The surface we are looking at is a patch of strands and loops, bordered by helices, where greasy side chains sit among charged ones. It belongs to eL14, a protein of the large ribosomal subunit, and our binder is a nanobody of 113 residues.

Here is the target: MSAMEVGRVCVKLKGREAGRRCVIVDIIDRNYVLVTGPEDLTGVRRRRVNMSHLEPLDEKIDIERNATDEEVKAALTA

And here is the starting nanobody: QVQLQESGGGLVQPGGSLRLSCAASGTLDSGYTHGWYRQAPGKERELVASIGAFDLTSYAESVEGRFTISRDNVKNTLYLQMNSLKPEDTAMYYCRDFGTDSWGQGTQVTVSS

The predicted pose of the binder on its target:
């Protein structure tokens, strides 16, 4: 239900990081987004992820496109 | 891998409260996200609350301020405290461990006079 957009909090569904939270920081194309946990907060490294491997949560944080890991961490913990 | 069993559902009057429990057969890894979903008749299953690393929580707008998710890593149990219940909250409630993609069997909550 929640839109895949910059600032959207998601849960990874696949891979070693499955079950961990991340935030969309950029929309790459119709299939891929750039996410970060950041790693020191959630365990998810900054990397490209297929949208189908994410479950969006209702939570969205206020960040600009390509926000740094520090900016994302600050927004999640504010 | 982890087996989950919900309990605590039942019949309650509008404005009432219920506390749901989700007992895990093994360790609930606090680094994973755990959540409560609900499904009302004729509707899609929706995520209502989740808790993840560092106990970061998220709630659906429809339940925010009324529901509180928590987990006890000693008892390996996930909880959902539901206050100020409304008829619209009537649904089958399920818990999920996102790390192992495990689901419970569900517990029915019915809010009616």
């Amino acid at each position: 239900m929640s839109a895949m957009e910059v600032g959207r909090v998601c849960v990874k569904l696949k891979g070693r990081e499955a079950g961990r939270r991340c935030v969309i920081v950029d929309i790459i194309d119709r299939n891929y987004v750039l996410v970060t946990g950041p790693e020191d907060l959630t365990g998810v490294r900054r990397r490209r992820v297929n949208m189908s491997h994410l479950e969006p949560l209702d939570e969205k944080i206020d960040i600009e496109r390509n926000a740094t890991d520090e900016e994302v961490k600050a927004a999640l913990t504010a | 891998q982890v087996q989950l069993q919900e309990s605590g559902g039942g019949l309650v009057q509008p404005g009432g409260s219920l506390r749901l429990s989700c007992a895990a057969s093994g360790t609930l890894d606090s680094g994973y996200t755990h959540g409560w979903y609900r499904q009302a008749p004729g509707k899609e299953r929706e995520l209502v609350a989740s808790i993840g690393a560092f106990d970061l929580t998220s709630y659906a707008e429809s339940v925010e301020g009324r529901f509180t998710i928590s987990r006890d890593n000693v008892k390996n149990t996930l909880y959902l405290q539901m206050n100020s219940l409304k008829p619209e909250d009537t649904a089958m409630y399920y818990c999920r461990d996102f790390g192992t993609d495990s689901w419970g069997q569900g517990t029915q909550v019915t809010v009616s006079s």

We number sequentially along each chain, without an antibody numbering scheme. Every structure and outcome here comes from computation, not from experiment. Each round edits the running best and is compared with it. We begin with the starting design, whose placement on the target is uncertain.

## Round 1: S50T and S58M

Our first edits, S50T and S58M in the binder's CDR2 loop, give a predicted loss. One serine gains a methyl group, and the other becomes long and hydrophobic. Neither design docks convincingly, so we have no contacts to explain the difference. The starting design stays.

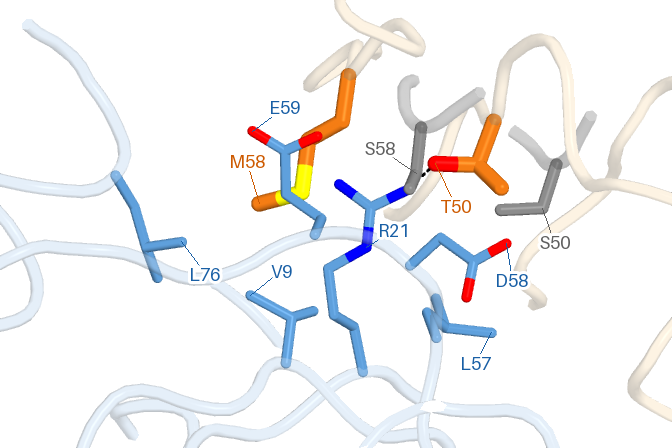
S50T and S58M near target Arg21, Leu57, Asp58 and Glu59, with old side chains in gray, new ones in orange and target residues in blue. These views use one predicted model apiece and draw its polar contacts as dashes; a bond that most other predictions lack is treated as absent in the text.

## Round 2: S50E and G52A

With S50E and G52A, predicted affinity is lower. These edits add a negative charge and a methyl group to CDR2. Again there is no reliable pose to interpret, and we keep neither.

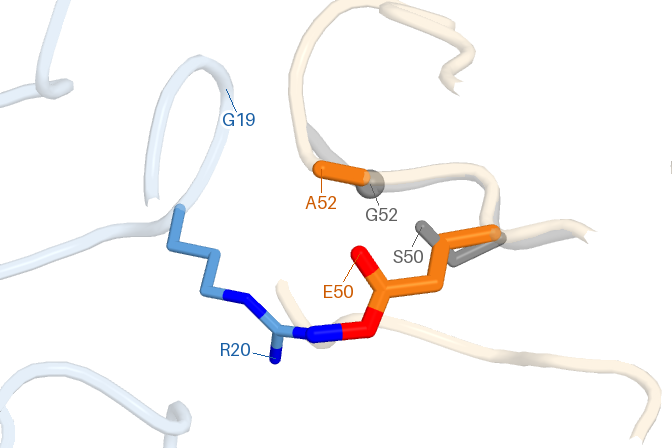
S50E and G52A near target Gly19 and Arg20, with the old binder laid onto the new pose.

## Round 3: F54P and F98W

Next, F54P in CDR2 and F98W in CDR3 are predicted to boost binding. Now we have a credible pose. The binder's Pro54 rests against target Leu41, while its Trp98 lies against target Val11, Gly19 and Glu55 and hydrogen-bonds to that glutamate.

Tryptophan offers a broad ring and an NH donor that phenylalanine lacks, which plausibly suits this mixed surface. Proline may steady its loop. We cannot divide the credit, and both edits enter the running best.

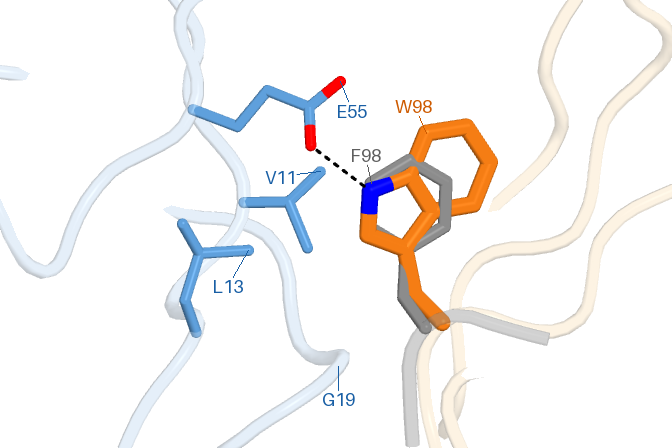
F98W with target Val11, Leu13, Gly19 and Glu55.

## Round 4: Y32P and L56G

Y32P in CDR1 and L56G in CDR2 bring a large predicted loss. The binder's Tyr32 had covered target Gly19 and Arg20, while its Leu56 met target Leu76 and made a backbone hydrogen bond to target Arg21. The pose is now uncertain. Both edits remove packing surface and alter backbone flexibility, so either could be responsible.

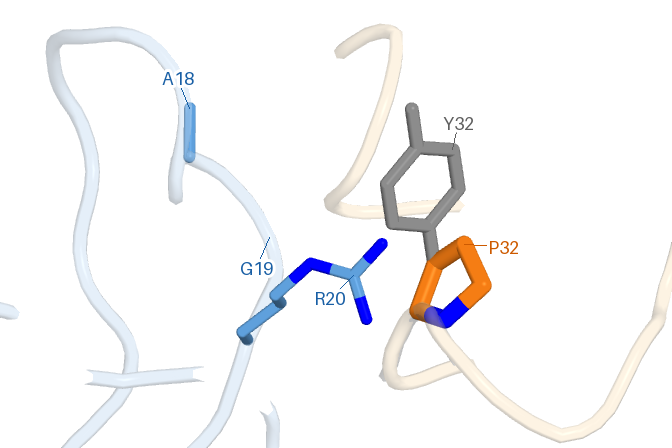
Y32P beside target Ala18, Gly19 and Arg20, with the variant laid onto the earlier pose.

## Round 5: T57Y and S58G

T57Y and S58G leave predicted affinity about the same. Binder position 57 only grazes target Arg21 and Glu59, whether threonine or tyrosine, and glycine gives up the packing of binder Ser58 against Glu59. Elsewhere, binder Leu56 gains contact with target Arg21, while binder Gly31 loses its backbone hydrogen bond to target Arg20. These shifts may cancel. The running best stands.

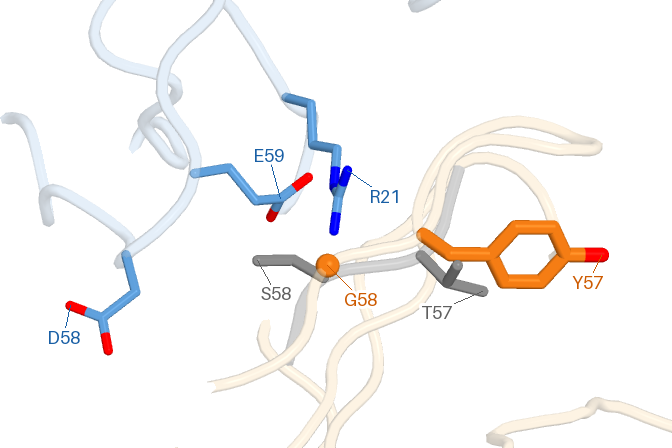
T57Y and S58G near target Arg21, Asp58 and Glu59.

## Round 6: S58G and R96K

Pairing S58G with R96K in CDR3 is predicted to diminish binding. The binder's Arg96 had formed a salt bridge with target Glu55, and the variant has no dependable pose. Since S58G was tolerated alongside T57Y, suspicion falls on R96K. Lysine keeps the charge, but may not reproduce the reach and hydrogen bonding of arginine.

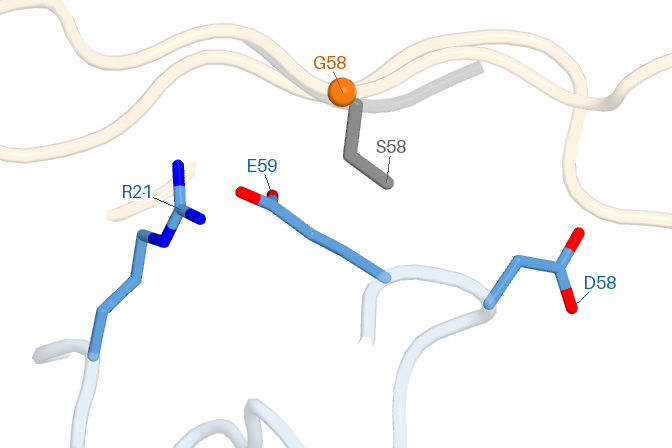
S58G near target Arg21, Asp58 and Glu59.

## Round 7: Y59K and R96N

Predicted affinity is far lower with Y59K and R96N. The binder's Tyr59 only brushed target Asp58, whereas its Arg96 paired with target Glu55. Short, neutral asparagine cannot make that salt bridge, which is the likelier reason the pose becomes unreliable, though Y59K may contribute.

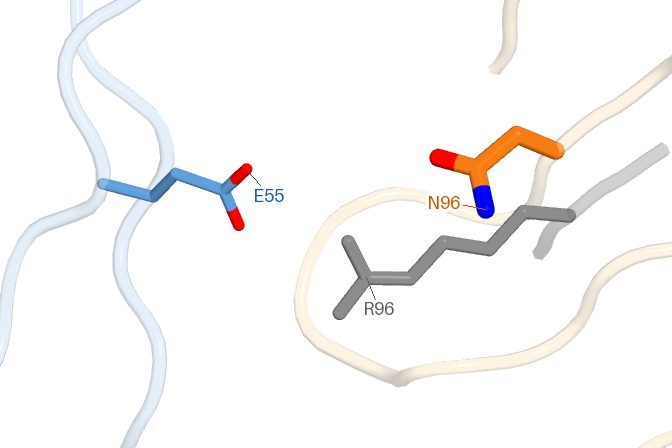
R96N with target Glu55.

## Round 8: Y32F, I51S and G52L

Three edits together, Y32F, I51S and G52L, produce a large predicted loss. The binder's Tyr32 loses the hydroxyl from its ring, which lay on target Gly19 and Arg20. Its Ile51 and Gly52 had scarcely reached target Arg21. Serine might weaken the nanobody's own packing, or leucine might crowd the interface, but without a trustworthy pose we cannot tell.

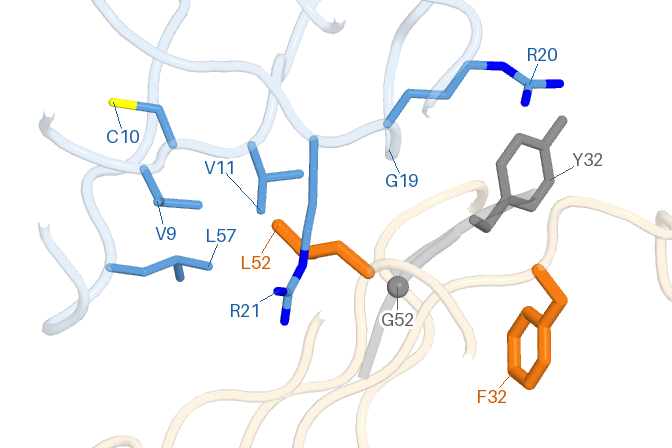
Y32F and G52L near target Val11, Gly19, Arg20 and Arg21, with the variant laid onto the earlier pose.

## Round 9: T33W, S50Y and S58Q

T33W in CDR1, with S50Y and S58Q, is predicted to diminish binding sharply. The binder's Thr33 had touched target Val11 and hydrogen-bonded to the backbone of Gly19. Its Ser50 hydrogen-bonded to target Arg21, and its Ser58 met target Glu59. All three replacements are larger, so crowding could explain why the variant finds no convincing pose.

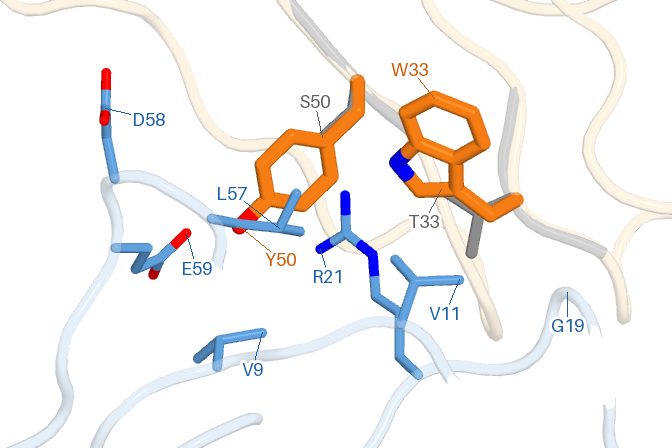
T33W and S50Y near target Val11, Gly19, Arg21 and Leu57, with the variant laid onto the earlier pose.

## Round 10: G52T and S58H

G52T and S58H make no real difference to predicted affinity. The binder's Thr52 now packs against target Arg21, and its His58 meets target Glu59 as serine did. Target Leu41 trades binder Pro54 for binder Leu56. The interface seems to accommodate these edits without profiting, and we leave them behind.

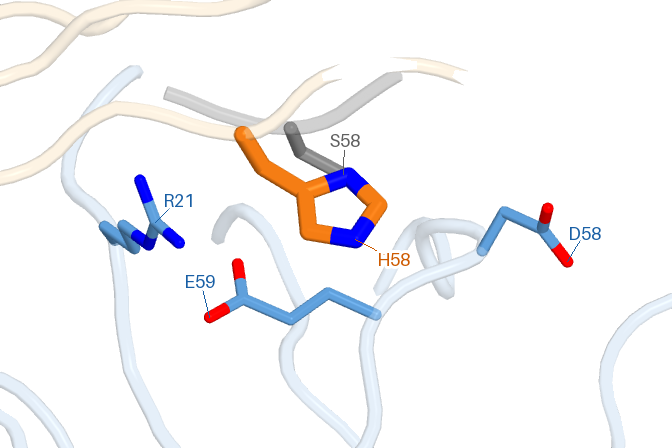
S58H with target Arg21, Asp58 and Glu59.

## Round 11: S58R and R96N

For S58R with R96N, we see a large predicted loss. An arginine near target Glu59 might sound attractive, but target Arg21 is also close, and the binder gives up its salt bridge to target Glu55. The pose becomes uncertain. Both variants carrying R96N fare badly, which points toward that edit without isolating it.

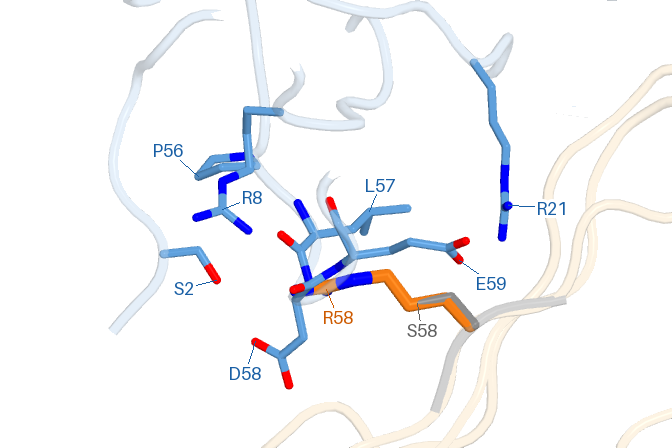
S58R near target Arg21, Asp58 and Glu59, with the variant laid onto the earlier pose.

## Round 12: T33E, G52T and S58T

T33E, G52T and S58T deliver a large predicted gain. The binder's Glu33 keeps the packing on target Val11 and the backbone-to-backbone bond with Gly19, but trades threonine's side-chain bond to Gly19 for a salt bridge with target Arg21. Binder Thr52 packs on that arginine. Binder Thr58 hydrogen-bonds to target Arg21 and Glu59, and rests against target Asp58 and Glu59.

Meanwhile, binder Ser50 and Leu56 each give up a hydrogen bond to Arg21, though Leu56 gains packing on it and on target Leu41. Giving the arginine an acidic partner and a nearby hydroxyl plausibly drives the gain, but no edit is tested alone. All three go forward.

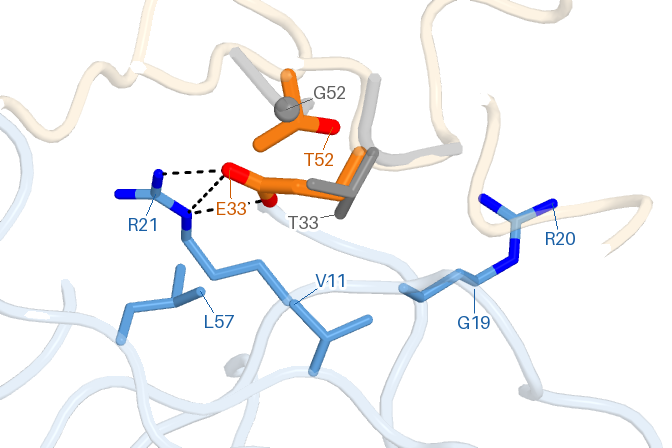
T33E and G52T with target Val11, Gly19, Arg20, Arg21 and Leu57.

## Round 13: T52G and D101N

Predicted affinity is higher with T52G and D101N. Back to glycine, binder position 52 hardly touches target Arg21. Binder Leu56 recovers its backbone bond to that arginine while leaving target Leu41, and binder Thr58 adds packing on target Leu57.

Glycine may let CDR2 settle differently, and the threonine appears dispensable. Binder position 101, in CDR3, makes no lasting target contact before or after, so contacts cannot tell us what removing its charge does. Both edits join the running best.

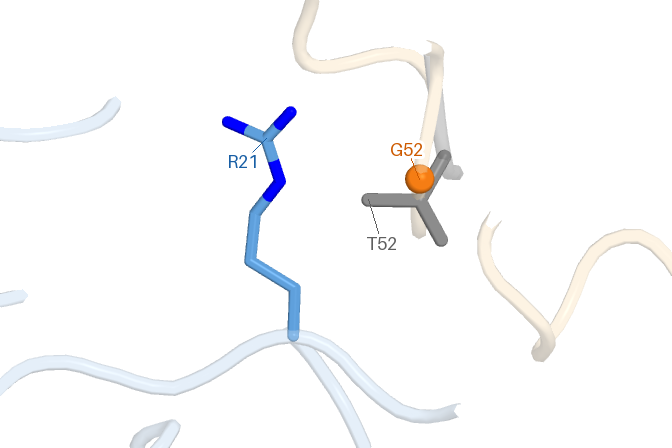
T52G beside target Arg21.

## Round 14: Y32W and G52W

Two tryptophans, Y32W and G52W, are predicted to diminish binding greatly. One replaces the binder's tyrosine on target Gly19 and Arg20, and the other replaces its glycine near target Arg21. No reliable pose remains. Position 52 has accepted threonine, but leucine and tryptophan both appear in large losses, suggesting limited room. Each time, however, Tyr32 changes too.

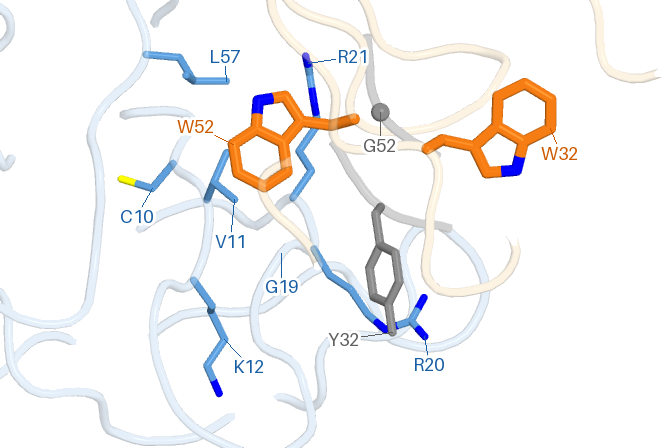
Y32W and G52W near target Val11, Gly19, Arg20 and Arg21, with the variant laid onto the earlier pose.

## Round 15: Y32D and S50L

Y32D and S50L give a large predicted loss. Aspartate might seem a natural partner for target Arg20, but it removes the binder's ring from that residue and Gly19. Leucine adds bulk where binder Ser50 only skimmed target Arg21 and Leu57. Either change could unsettle the pose, which is now uncertain.

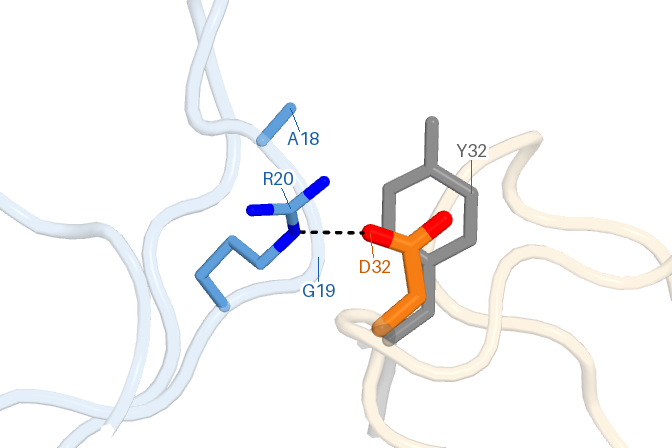
Y32D with target Ala18, Gly19 and Arg20.

## Round 16: Y32D and S50G

When Y32D comes with S50G, predicted affinity is again far lower, and the binder has no clear placement. Whether its position 50 grows or shrinks, the result is similar. The simplest inference is that acidic charge cannot replace the packing of binder Tyr32, although Ser50 could matter as well.

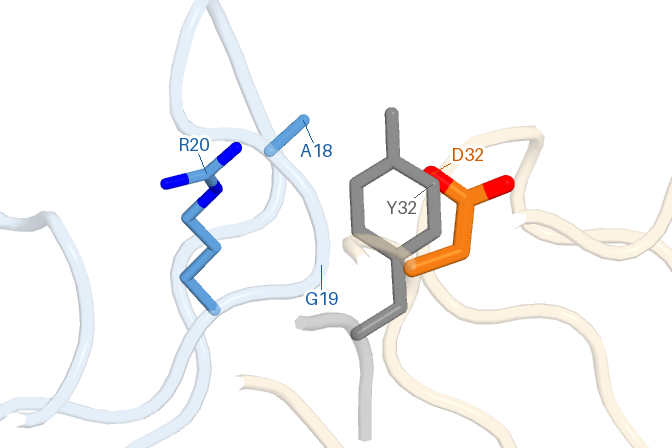
Y32D beside target Ala18, Gly19 and Arg20.

## Round 17: E33V and T58S

The pair E33V and T58S brings a large predicted loss. Valine cannot make binder Glu33's salt bridge to target Arg21. Serine keeps a hydroxyl but lacks the methyl group of binder Thr58, which may help it sit against target Leu57, Asp58 and Glu59. The pose turns unreliable, supporting the value of these positions without separating them.

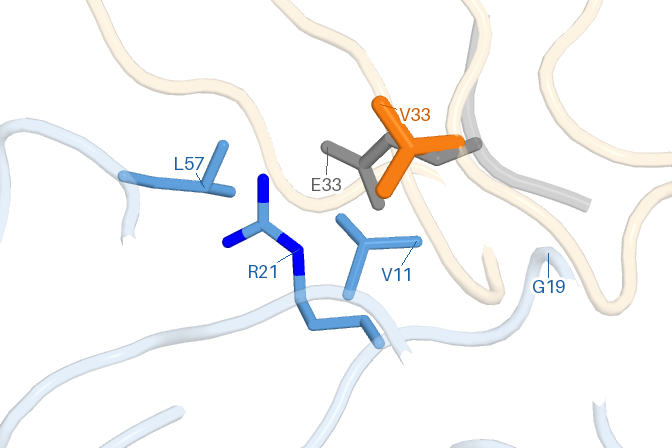
E33V near target Val11, Gly19, Arg21 and Leu57, with the variant laid onto the earlier pose.

## Round 18: L56I and T58H

L56I and T58H are predicted to diminish binding substantially. Here we still have a pose to read. The binder's Ile56 keeps its backbone bond and packing with target Arg21, but meets target Leu41 in place of Leu76. Its His58 still lies against target Asp58 and Glu59, yet loses the hydrogen bonds to Arg21 and Glu59 and the contact with target Leu57.

Histidine was tolerated in round 10, where it replaced a serine without those bonds. Losing them is a plausible cost here, though isoleucine may share the blame. We keep neither edit.

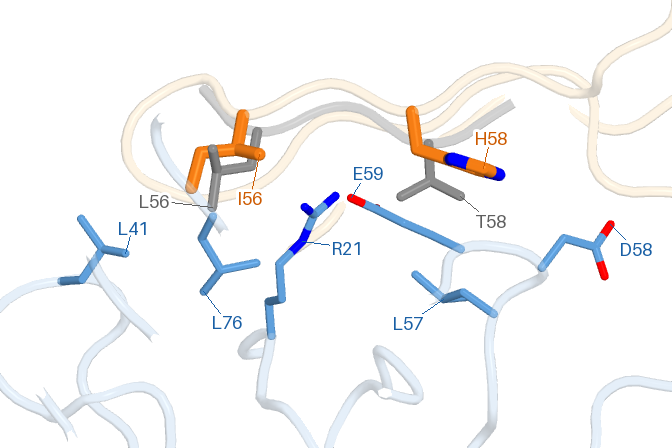
L56I and T58H with target Arg21, Leu41, Leu57, Asp58, Glu59 and Leu76.

## What this target wants

The best design overall comes from round 13 and carries T33E, F54P, S58T, F98W and D101N. Its modelled interface is confident, and its predicted affinity is far higher than at the start.

Here is its sequence: QVQLQESGGGLVQPGGSLRLSCAASGTLDSGYEHGWYRQAPGKERELVASIGAPDLTTYAESVEGRFTISRDNVKNTLYLQMNSLKPEDTAMYYCRDWGTNSWGQGTQVTVSS

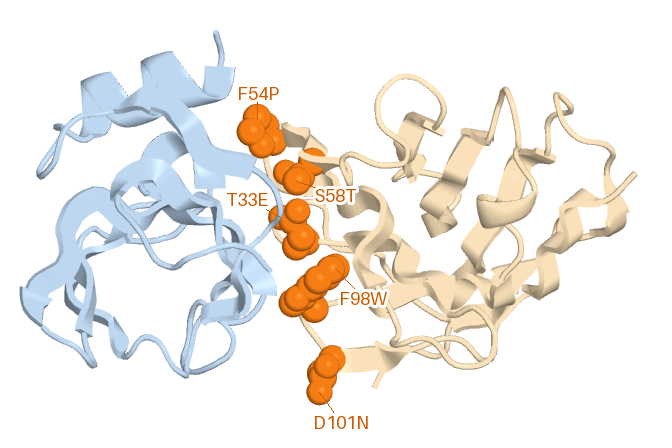
The final complex, with the target in pale blue, the binder in pale orange and side chains that differ from the start as orange spheres.

The predictions favor a binder that satisfies two charged target residues. For target Arg21, that means an acid at binder position 33, threonine at 58, which also bonds to target Glu59, and a backbone bond from Leu56. For target Glu55, it means the binder's Arg96 as a salt-bridge partner, with hydrogen bonds from Trp98 and framework Tyr37.

Around these, the models favor close packing: binder Trp98 on target Val11 and Gly19, Tyr32 on target Gly19 and Arg20, Pro54 on target Leu41, and Leu56 on target Leu76. The backbones of binder Gly31 and Glu33 secure CDR1 to target Arg20 and Gly19.

Because the edits came in groups, the cautions are inferences. The predictions favor keeping binder positions 50 and 52 small, and they disfavor replacing Tyr32 or Arg96, or giving up the salt bridge from Glu33 and the hydrogen bonds from Thr58.